# A nanobody against a Hyphomicrobiales DUF4326 protein

The starting design is a 112-residue nanobody (VHH) that sits against a largely helical face of its target, a DUF4326 domain-containing protein from Hyphomicrobiales.

Starting binder: EVQLVESGGGLVQAGGSLRLSCVASGIGASLDLMAWYRQPPGNERDWVATIIKDRTRYADSVKGRFTVSRDNAKNTLYLQMNSLEPEDTATYYCWDAENTIWGQGTLVTVSS

Target: MNDAPRPVRLRLSRAKGFNLQECARSVNGLPAVNCARPGPFGNPFVIGEKPAWPFTEFTPKRVETAEEAVALFRRALVKRAATNDASIDAIVSLRGKNLACWCAMGEPCHADVLLELANLPICEEVAP

Co-folded model of the target and the binder:
């Protein structure tokens, strides 16, 4: 039984000559999506700012840490997906793709949340 | 903090049925995106079913026999397991994707 390539989180670089799709190809052959701000998959929860996008009573006055920013992103993403088919479809569009952000490897990153959720079985198309 | 507690496991004869429950509690608890996993003895944890909004998905090995549902008023996720087979023997876990929390598990043993 052959294992399909597993999508991974990639780190963007400002180094001269960096190309995200070439990087992704060399890693595992899968396409990549830039999930950094200001793009549509960016994390709107910014350290030091009051969240503009709260869905729960537990949203802090100001985001204090990267871990908190990512946890808020996860909560908001799941809550939108639970109420909106277009939000589910946006997550599904990331399935099977490498996801990139500026965050250092091993540090909290919203792209890791997107990677996890997009590759859940619920995001597969049901075969007839 | 959010906690998940599974219950309803036990010993059942092949062909039988069980309903598992997973009660979510604590500040921030919700059932927005939930899954069931199972870990057969001596094996890795396998995905069983997922529910989000009005969408559900099942592993091929349980499709048609298992049904996931939820009761938001009780903060409880259910797994109805019918036509049980010895291969369904495992510890069953619920998982909350929003809060990244696992339950402690409930053991299901299906005898032949």
């Amino acid at each position: 039984m052959n294992d399909a390539p597993r999508p991974v989180r990639l780190r963007l670089s400002r180094a001269k000559g960096f190309n995200l799709q070439e990087c992704a190809r060399s890693v595992n052959g899968l396409p990549a999506v830039n999930c950094a701000r200001p793009g549509p998959f960016g994390n709107p929860f910014v350290i030091g700012e009051k969240p503009a996008w709260p869905f729960t009573e537990f949203t802090p006055k100001r985001v204090e840490t990267a871990e908190e920013a990512v946890a808020l992103f996860r909560r908001a993403l799941v809550k939108r997906a639970a109420t909106n088919d277009a939000s589910i479809d946006a997550i599904v569009s990331l399935r099977g793709k490498n996801l990139a952000c500026w965050c250092a490897m091993g540090e909290p990153c919203h792209a890791d949340v997107l990677l996890e959720l997009a590759n859940l079985p619920i995001c597969e198309e049901v075969a007839p | 903090e959010v906690q998940l507690v599974e219950s309803g496991g036990g010993l059942v004869q092949a062909g039988g049925s069980l309903r598992l429950s997973c009660v979510a509690s604590g500040i921030g608890a919700s059932l927005d995106l939930m899954a069931w996993y199972r870990q057969p003895p001596g094996n890795e944890r396998d995905w069983v079913a997922t529910i989000i909004k009005d969408r559900t998905r099942y592993a091929d090995s349980v499709k048609g026999r298992f049904t996931v549902s939820r009761d938001n008023a009780k903060n409880t996720l259910y797994l109805q397991m019918n036509s049980l087979e010895p291969e369904d023997t495992a510890t069953y876990y619920c998982w909350d994707a929003e809060n990244t929390i696992w339950g402690q598990g409930t053991l299901v043993t299906v005898s032949s």

Residues are numbered sequentially along each chain, not by an antibody scheme. The binder's CDR3 meets target Arg74, Arg75, Val78, Lys79 and Leu120, with CDR1 alongside. CDR2 reaches the target's acidic Asp85 and Asp89 and hydrophobic Ile88 and Ile122, while framework Trp47 rests on target Pro121.

All structures here are predicted, and each effect on binding is a computed judgment of the modelled interface, not a measurement. Each variant is built from the running best and compared with it.

## 1. Glu98→Gln/Thr100→Trp

In CDR3, Glu98 forms salt bridges with target Arg75 and Lys79 and touches Val78, while Thr100 lies against target Arg74. The variant is predicted to bind far more weakly and is dropped. It has no reliable pose. Lost charge pairing or the bulk of tryptophan could each be responsible.

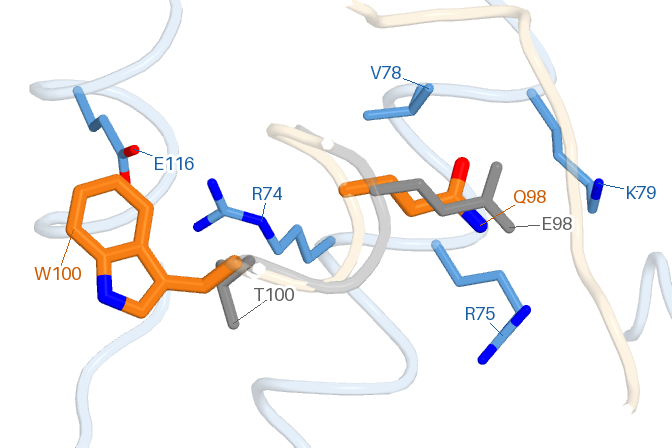
Glu98→Gln/Thr100→Trp laid onto the earlier pose near target Arg74, Arg75 and Lys79, with old side chains gray, new ones orange and target residues blue. Dashes in these pictures mark polar contacts in a single prediction; only those that persist from model to model count as bonds in the text.

## 2. Leu33→Phe/Glu98→Leu

Leu33 in CDR1 contacts target Val78 and Leu120, and binder Glu98 pairs with target Arg75 and Lys79. The calculation strongly disfavors this variant and cannot place it with confidence. Removing the acid from a basic patch is a plausible cause, though the larger ring at 33 may also fit poorly.

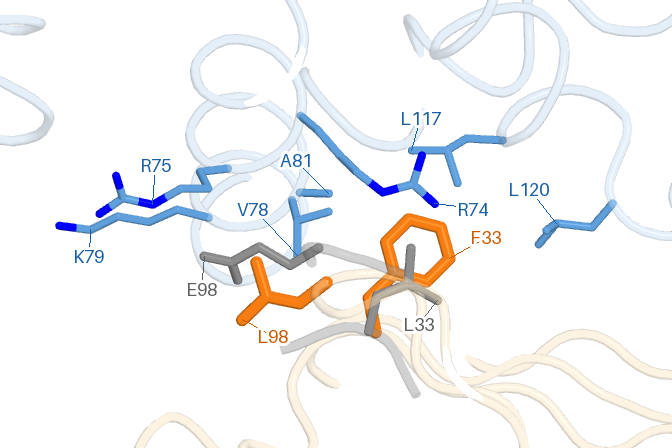
Leu33→Phe/Glu98→Leu with target Arg75, Val78, Lys79 and Leu120.

## 3. Arg57→Asn/Thr100→Asn

Arg57 in CDR2 leans on target Ile122 and hydrogen-bonds to the Glu124 backbone; binder Thr100 touches target Arg74. Predicted binding is stronger, and both replacements are carried forward.

Asn57 hydrogen-bonds to the backbone of target Pro121 and touches Glu124, while Asn100 keeps the Arg74 contact. Binder Glu98 loses its salt bridge to target Arg75. A short amide at 57 may suit the nearby target backbone, but neither replacement can be credited alone.

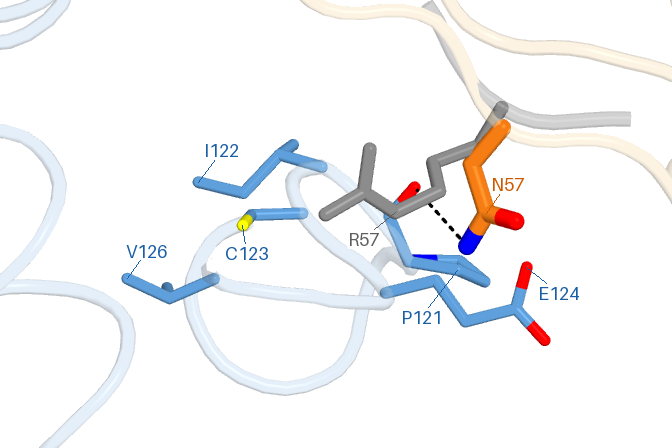
Arg57→Asn beside target Pro121, Ile122 and Glu124.

## 4. Ile52→Asn/Arg55→Lys

In CDR2, Ile52 covers target Ala81 and Ala82, and Arg55 pairs with target Asp85 and Asp89 while touching Ile88 and Cys123. The change is computed to be very unfavorable.

Asn52 hydrogen-bonds to the target backbone at Ala81 and Ile122, and Lys55 retains Asp85 and Cys123, but binder Thr50 and Lys53 lose packing contacts. The new hydrogen bonds probably do not repay the loss of hydrophobic contact.

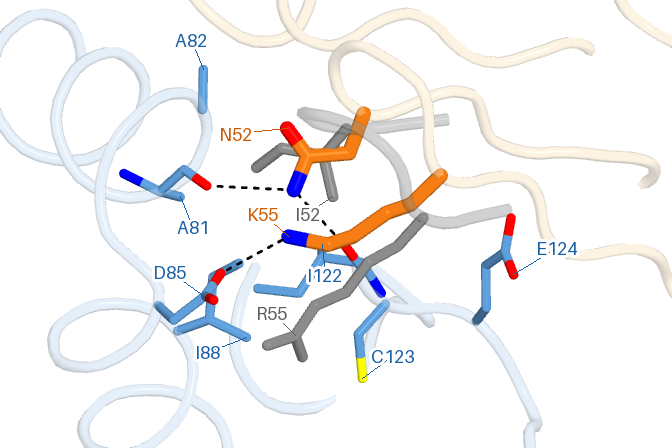
Ile52→Asn/Arg55→Lys with target Ala81, Ala82, Asp85 and Ile122.

## 5. Asn100→Tyr

Binder Asn100 rests against target Arg74. With tyrosine there, the design is predicted to bind more weakly, so asparagine stays. The ring touches the same arginine and finds no new partner; the contacts do not explain the decline.

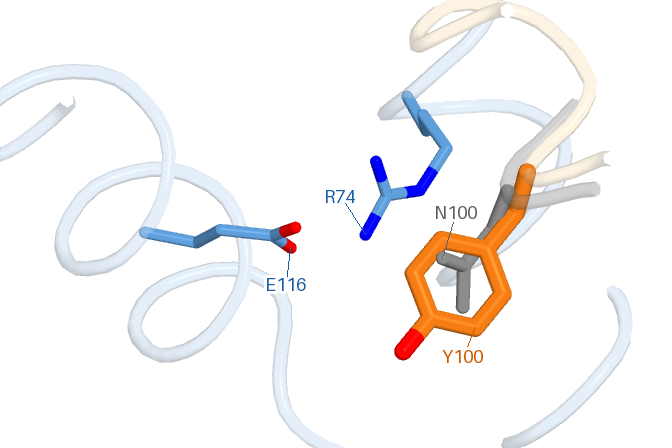
Asn100→Tyr near target Arg74 and Glu116.

## 6. Lys53→Val/Asn100→Trp

Lys53 in CDR2 forms a salt bridge with target Asp85 and lies along Ala82, Thr83 and Ile88. Binder Asn100 contacts target Arg74. Predicted binding is much weaker, and no dependable pose emerges. Valine cannot pair with an acid, and variant 5 suggests that a large ring at 100 is unwelcome, so both replacements may contribute.

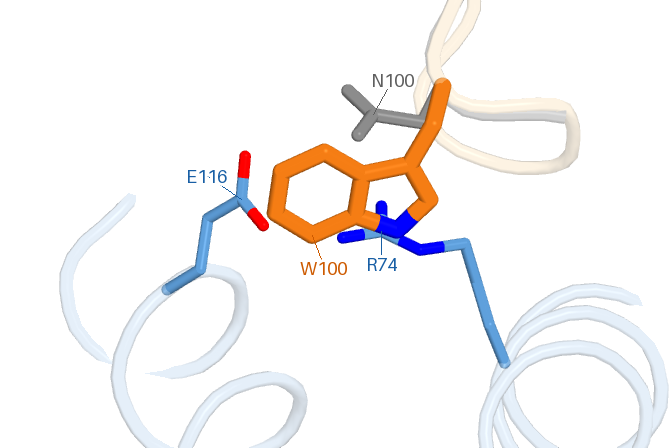
Asn100→Trp laid onto the earlier pose, near target Arg74 and Glu116.

## 7. Lys53→Gly/Asn57→Thr

Binder Lys53 reaches across the target helix to Asp85, while binder Asn57 bonds to the backbone of target Pro121. This pair is disfavored by the calculation.

Gly53 only grazes target Ala82, whereas Thr57 keeps the backbone bond and contacts target Pro121, Ile122 and Cys123. Elsewhere, binder Glu98 regains its salt bridge to Arg75 and binder Arg55 loses its bridge to Asp89. The missing lysine side chain seems the likelier cost.

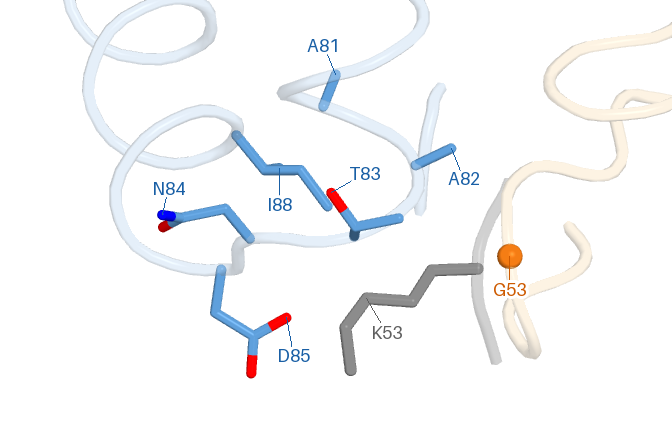
Lys53→Gly with target Ala82, Thr83, Asp85 and Ile88.

## 8. Asn99→Tyr

Asn99 in CDR3 makes only glancing contact with target Arg75. The variant is predicted to bind more tightly and becomes the running best.

Tyr99 lies against Arg75 and hydrogen-bonds to it, and binder Glu98 recovers its salt bridge to the same residue. Aromatic rings pair well with arginine's flat, charged end, and this one may also hold it within reach of the glutamate.

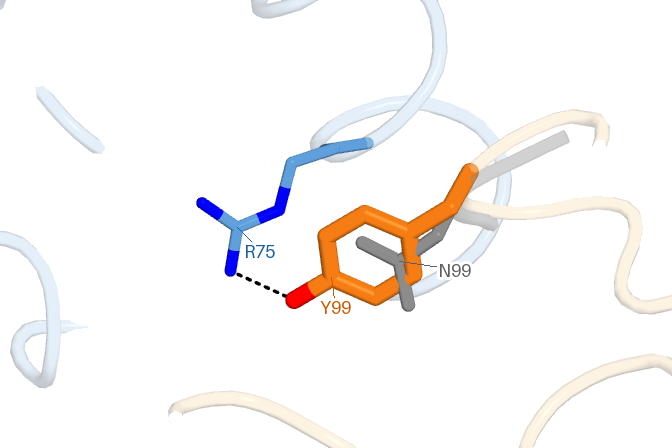
Asn99→Tyr beside target Arg75.

## 9. Thr50→Phe/Thr56→Arg

Neither of these CDR2 threonines has a consistent target contact in the running best. Replacing them is computed to be favorable, and both replacements are kept.

Phe50 spreads over target Leu120, Pro121 and Ile122, while Arg56 just brushes Ile122. Covering this hydrophobic patch with a ring is the more likely source of the gain, although it is not tested separately.

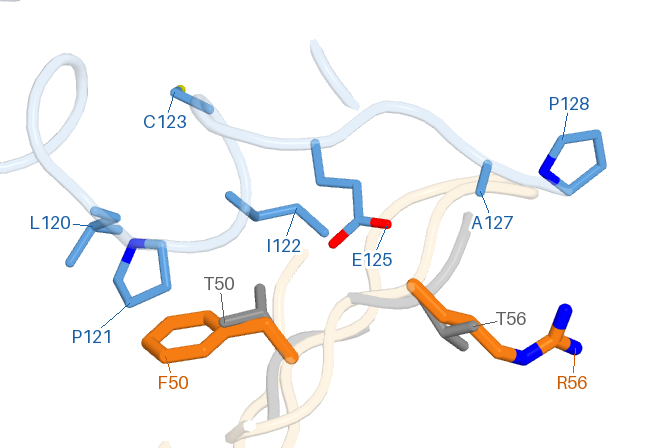
Thr50→Phe/Thr56→Arg with target Leu120, Pro121 and Ile122.

## 10. Ile52→Arg

Binder Ile52 now nestles among target Ala81, Ala82, Ile88 and Ile122. Arginine makes predicted binding far weaker.

Arg52 gains a salt bridge to target Asp85 and a hydrogen bond to the Ala81 backbone, but leaves Ile122. Binder Arg55 also loses target Ile88 and Asp89. Together with variant 4, this suggests that the site needs a nonpolar side chain, even when a polar one finds partners.

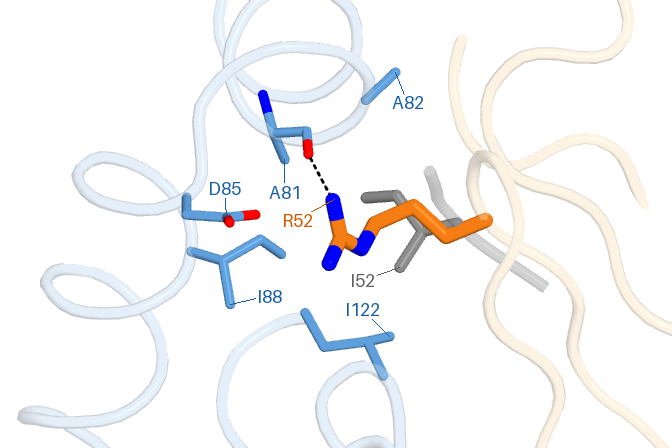
Ile52→Arg among target Ala81, Ala82, Asp85, Ile88 and Ile122.

## 11. Tyr99→Phe

Binder Tyr99 meets target Arg75 through both packing and a hydrogen bond. Predicted binding is about the same without the hydroxyl, and tyrosine is retained. Phe99 still lies on Arg75, though binder Ile52 loses contact with target Ile88. The ring appears to matter more than the hydrogen bond.

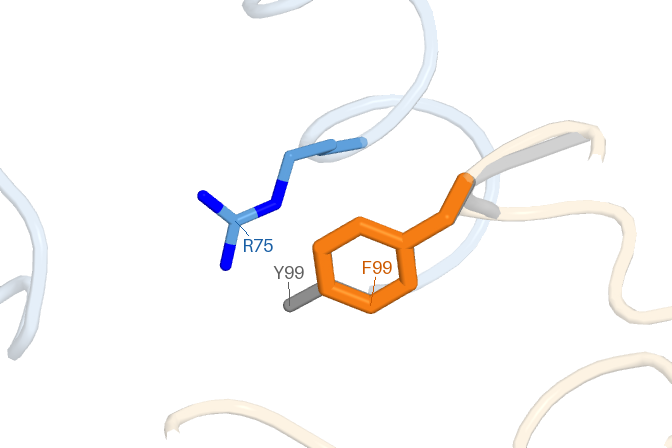
Tyr99→Phe beside target Arg75.

## 12. Arg56→Lys

Binder Arg56 has only a marginal contact with target Ile122. The calculation finds little difference, so the running best stands. Lys56 skims target Val126 instead, as might be expected of a position at the interface's rim.

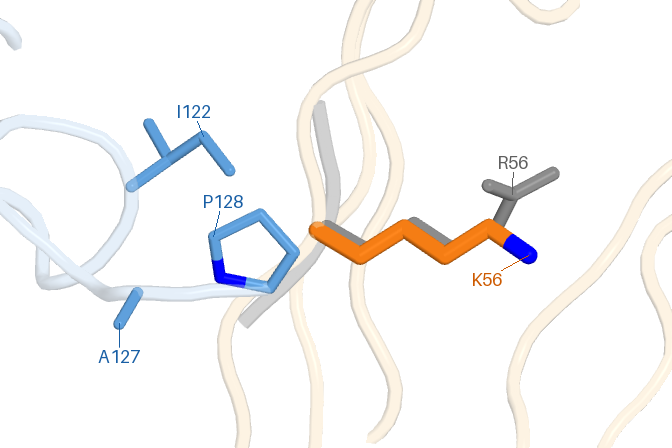
Arg56→Lys near target Ile122, Ala127 and Pro128.

## 13. Ile27→Pro/Arg55→Gly

Ile27 in CDR1, which touches target Phe58 in the starting design, now has no lasting contact. Binder Arg55 pairs with target Asp85 and Asp89 and leans on Ile88. Predicted binding is essentially unchanged, and the variant is not adopted.

Pro27 also lacks a steady partner, and Gly55 scarcely reaches target Glu125. The arginine's salt bridges seem to add little, perhaps because water competes for them, although compensation by the proline cannot be excluded.

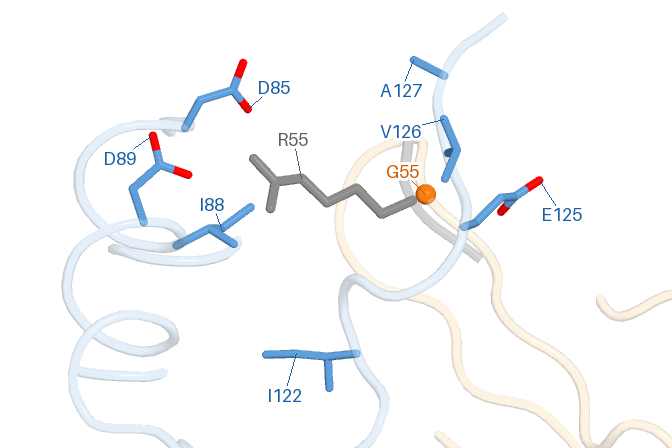
Arg55→Gly with target Asp85, Ile88, Asp89 and Glu125.

## 14. Trp95→Gln/Glu98→Met

In CDR3, Trp95 covers target Leu120, and Glu98 bridges target Arg75 and Lys79. The variant is predicted to bind much more weakly, and its placement is uncertain. Every variant so far that removes Glu98 behaves this way, which points to the charge. Each carries a second replacement, however, and losing the tryptophan could be costly too.

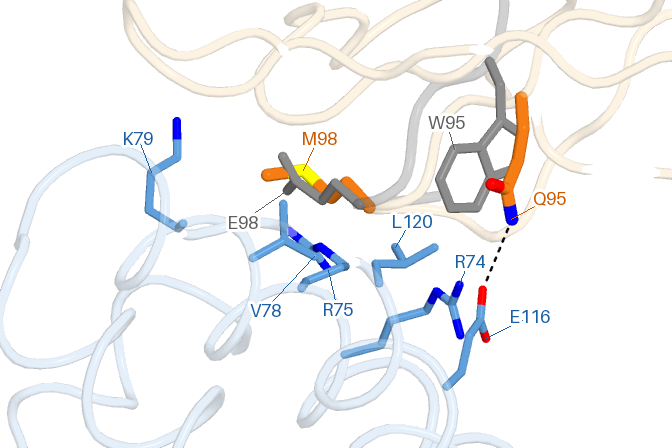
Trp95→Gln/Glu98→Met with target Arg75, Val78, Lys79 and Leu120.

## 15. Tyr99→Trp

Binder Tyr99 rests on target Arg75 and hydrogen-bonds to it. Tryptophan is computed to do about as well, and tyrosine stays. Trp99 keeps the packing without the hydrogen bond, supporting the idea that an aromatic face is what counts here.

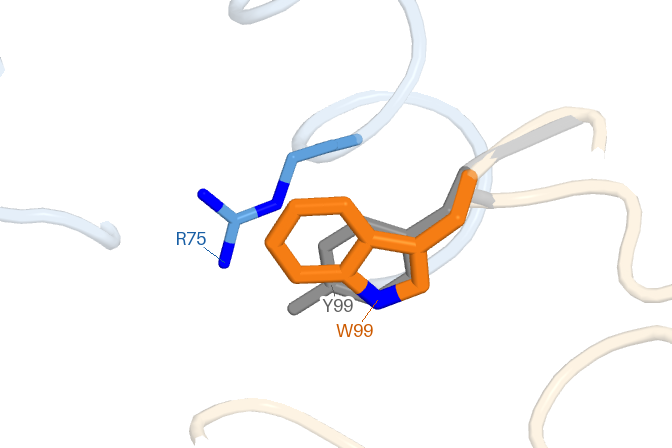
Tyr99→Trp beside target Arg75.

## 16. Leu33→Ile/Asn100→Gly

Binder Leu33 now touches target Val78 and Leu120 only lightly, and binder Asn100 sits against target Arg74. The pair is strongly disfavored by the calculation.

Ile33 settles on Val78, while Gly100 all but loses Arg74. CDR2 also sheds contacts with target Pro121, Ala82 and Asp89. Branching near the backbone at 33 or extra flexibility at 100 may shift the whole binder.

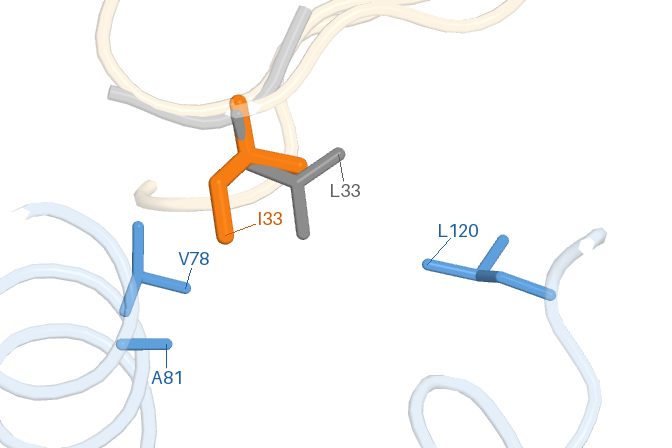
Leu33→Ile with target Val78, Ala81 and Leu120.

## 17. Arg55→Lys/Asn57→Ile

Binder Arg55 pairs with target Asp85 and Asp89; binder Asn57 bonds to the backbone of target Pro121 and touches Ile122. Predicted binding holds about level, and neither replacement is kept.

Lys55 leaves the acids for target Val126, and Ile57 lies against target Pro121, Ile122 and Glu125. The salt bridges at 55 again look dispensable, and packing at 57 may substitute for the hydrogen bond.

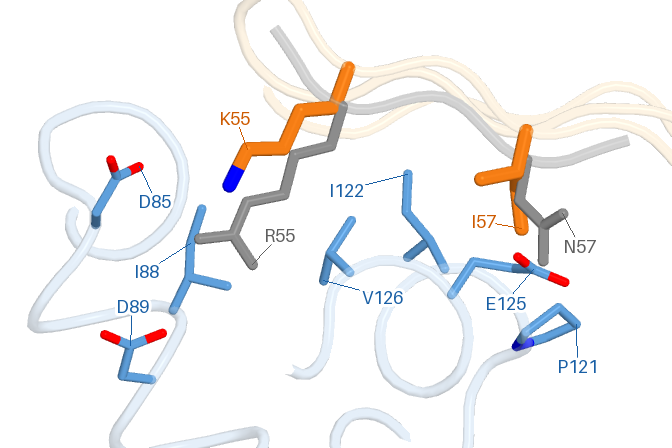
Arg55→Lys/Asn57→Ile with target Asp85, Asp89, Pro121, Ile122 and Val126.

## 18. Phe50→Val/Tyr99→Gly

Binder Phe50 covers target Leu120, Pro121 and Ile122, and binder Tyr99 engages target Arg75. Removing both rings is computed to be highly unfavorable. Val50 reaches only Ile122, and Gly99 merely grazes target Arg74. Lost packing at both sites is the likely cause, in unknown proportions.

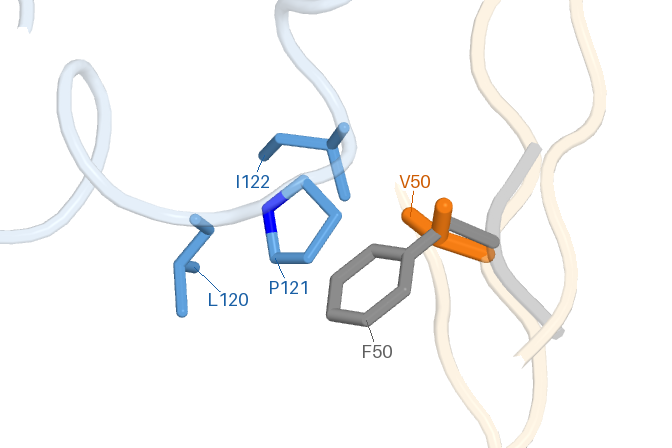
Phe50→Val with target Leu120, Pro121 and Ile122.

## The resulting design

The overall best is variant 9, which carries Thr50→Phe/Thr56→Arg/Arg57→Asn/Asn99→Tyr/Thr100→Asn. It is predicted to bind far more tightly than the starting design, with a confidently modelled interface.

Final binder: EVQLVESGGGLVQAGGSLRLSCVASGIGASLDLMAWYRQPPGNERDWVAFIIKDRRNYADSVKGRFTVSRDNAKNTLYLQMNSLEPEDTATYYCWDAEYNIWGQGTLVTVSS

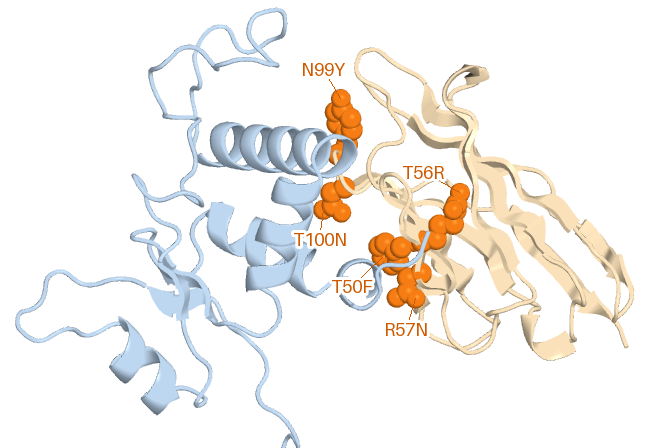
The final complex, with the target pale blue, the binder pale orange and side chains that differ from the start as orange spheres.

## What this target wants from a binder

The predictions favor hydrophobic cover for target Leu120, Pro121 and Ile122, supplied by binder Phe50 alongside Trp47 and Trp95. They also favor a nonpolar side chain, here isoleucine, at binder position 52, facing target Ala81, Ala82 and Ile88. At the target's basic patch, they favor an aromatic ring at binder position 99 against Arg75, with tyrosine, phenylalanine and tryptophan about equal.

Paired replacements suggest keeping an acid at binder position 98 for target Arg75 and Lys79, lysine at 53 for target Asp85 and, less certainly, leucine at 33. A small polar residue appears to suit position 100. Binder positions 27, 55, 56 and 57 look more tolerant.

The calculations disfavor arginine at 52 and tyrosine at 100, and probably other polar residues at 52 and tryptophan or glycine at 100. They also argue against stripping the rings from 50 and 99, or trading central hydrophobic packing for an extra salt bridge or hydrogen bond.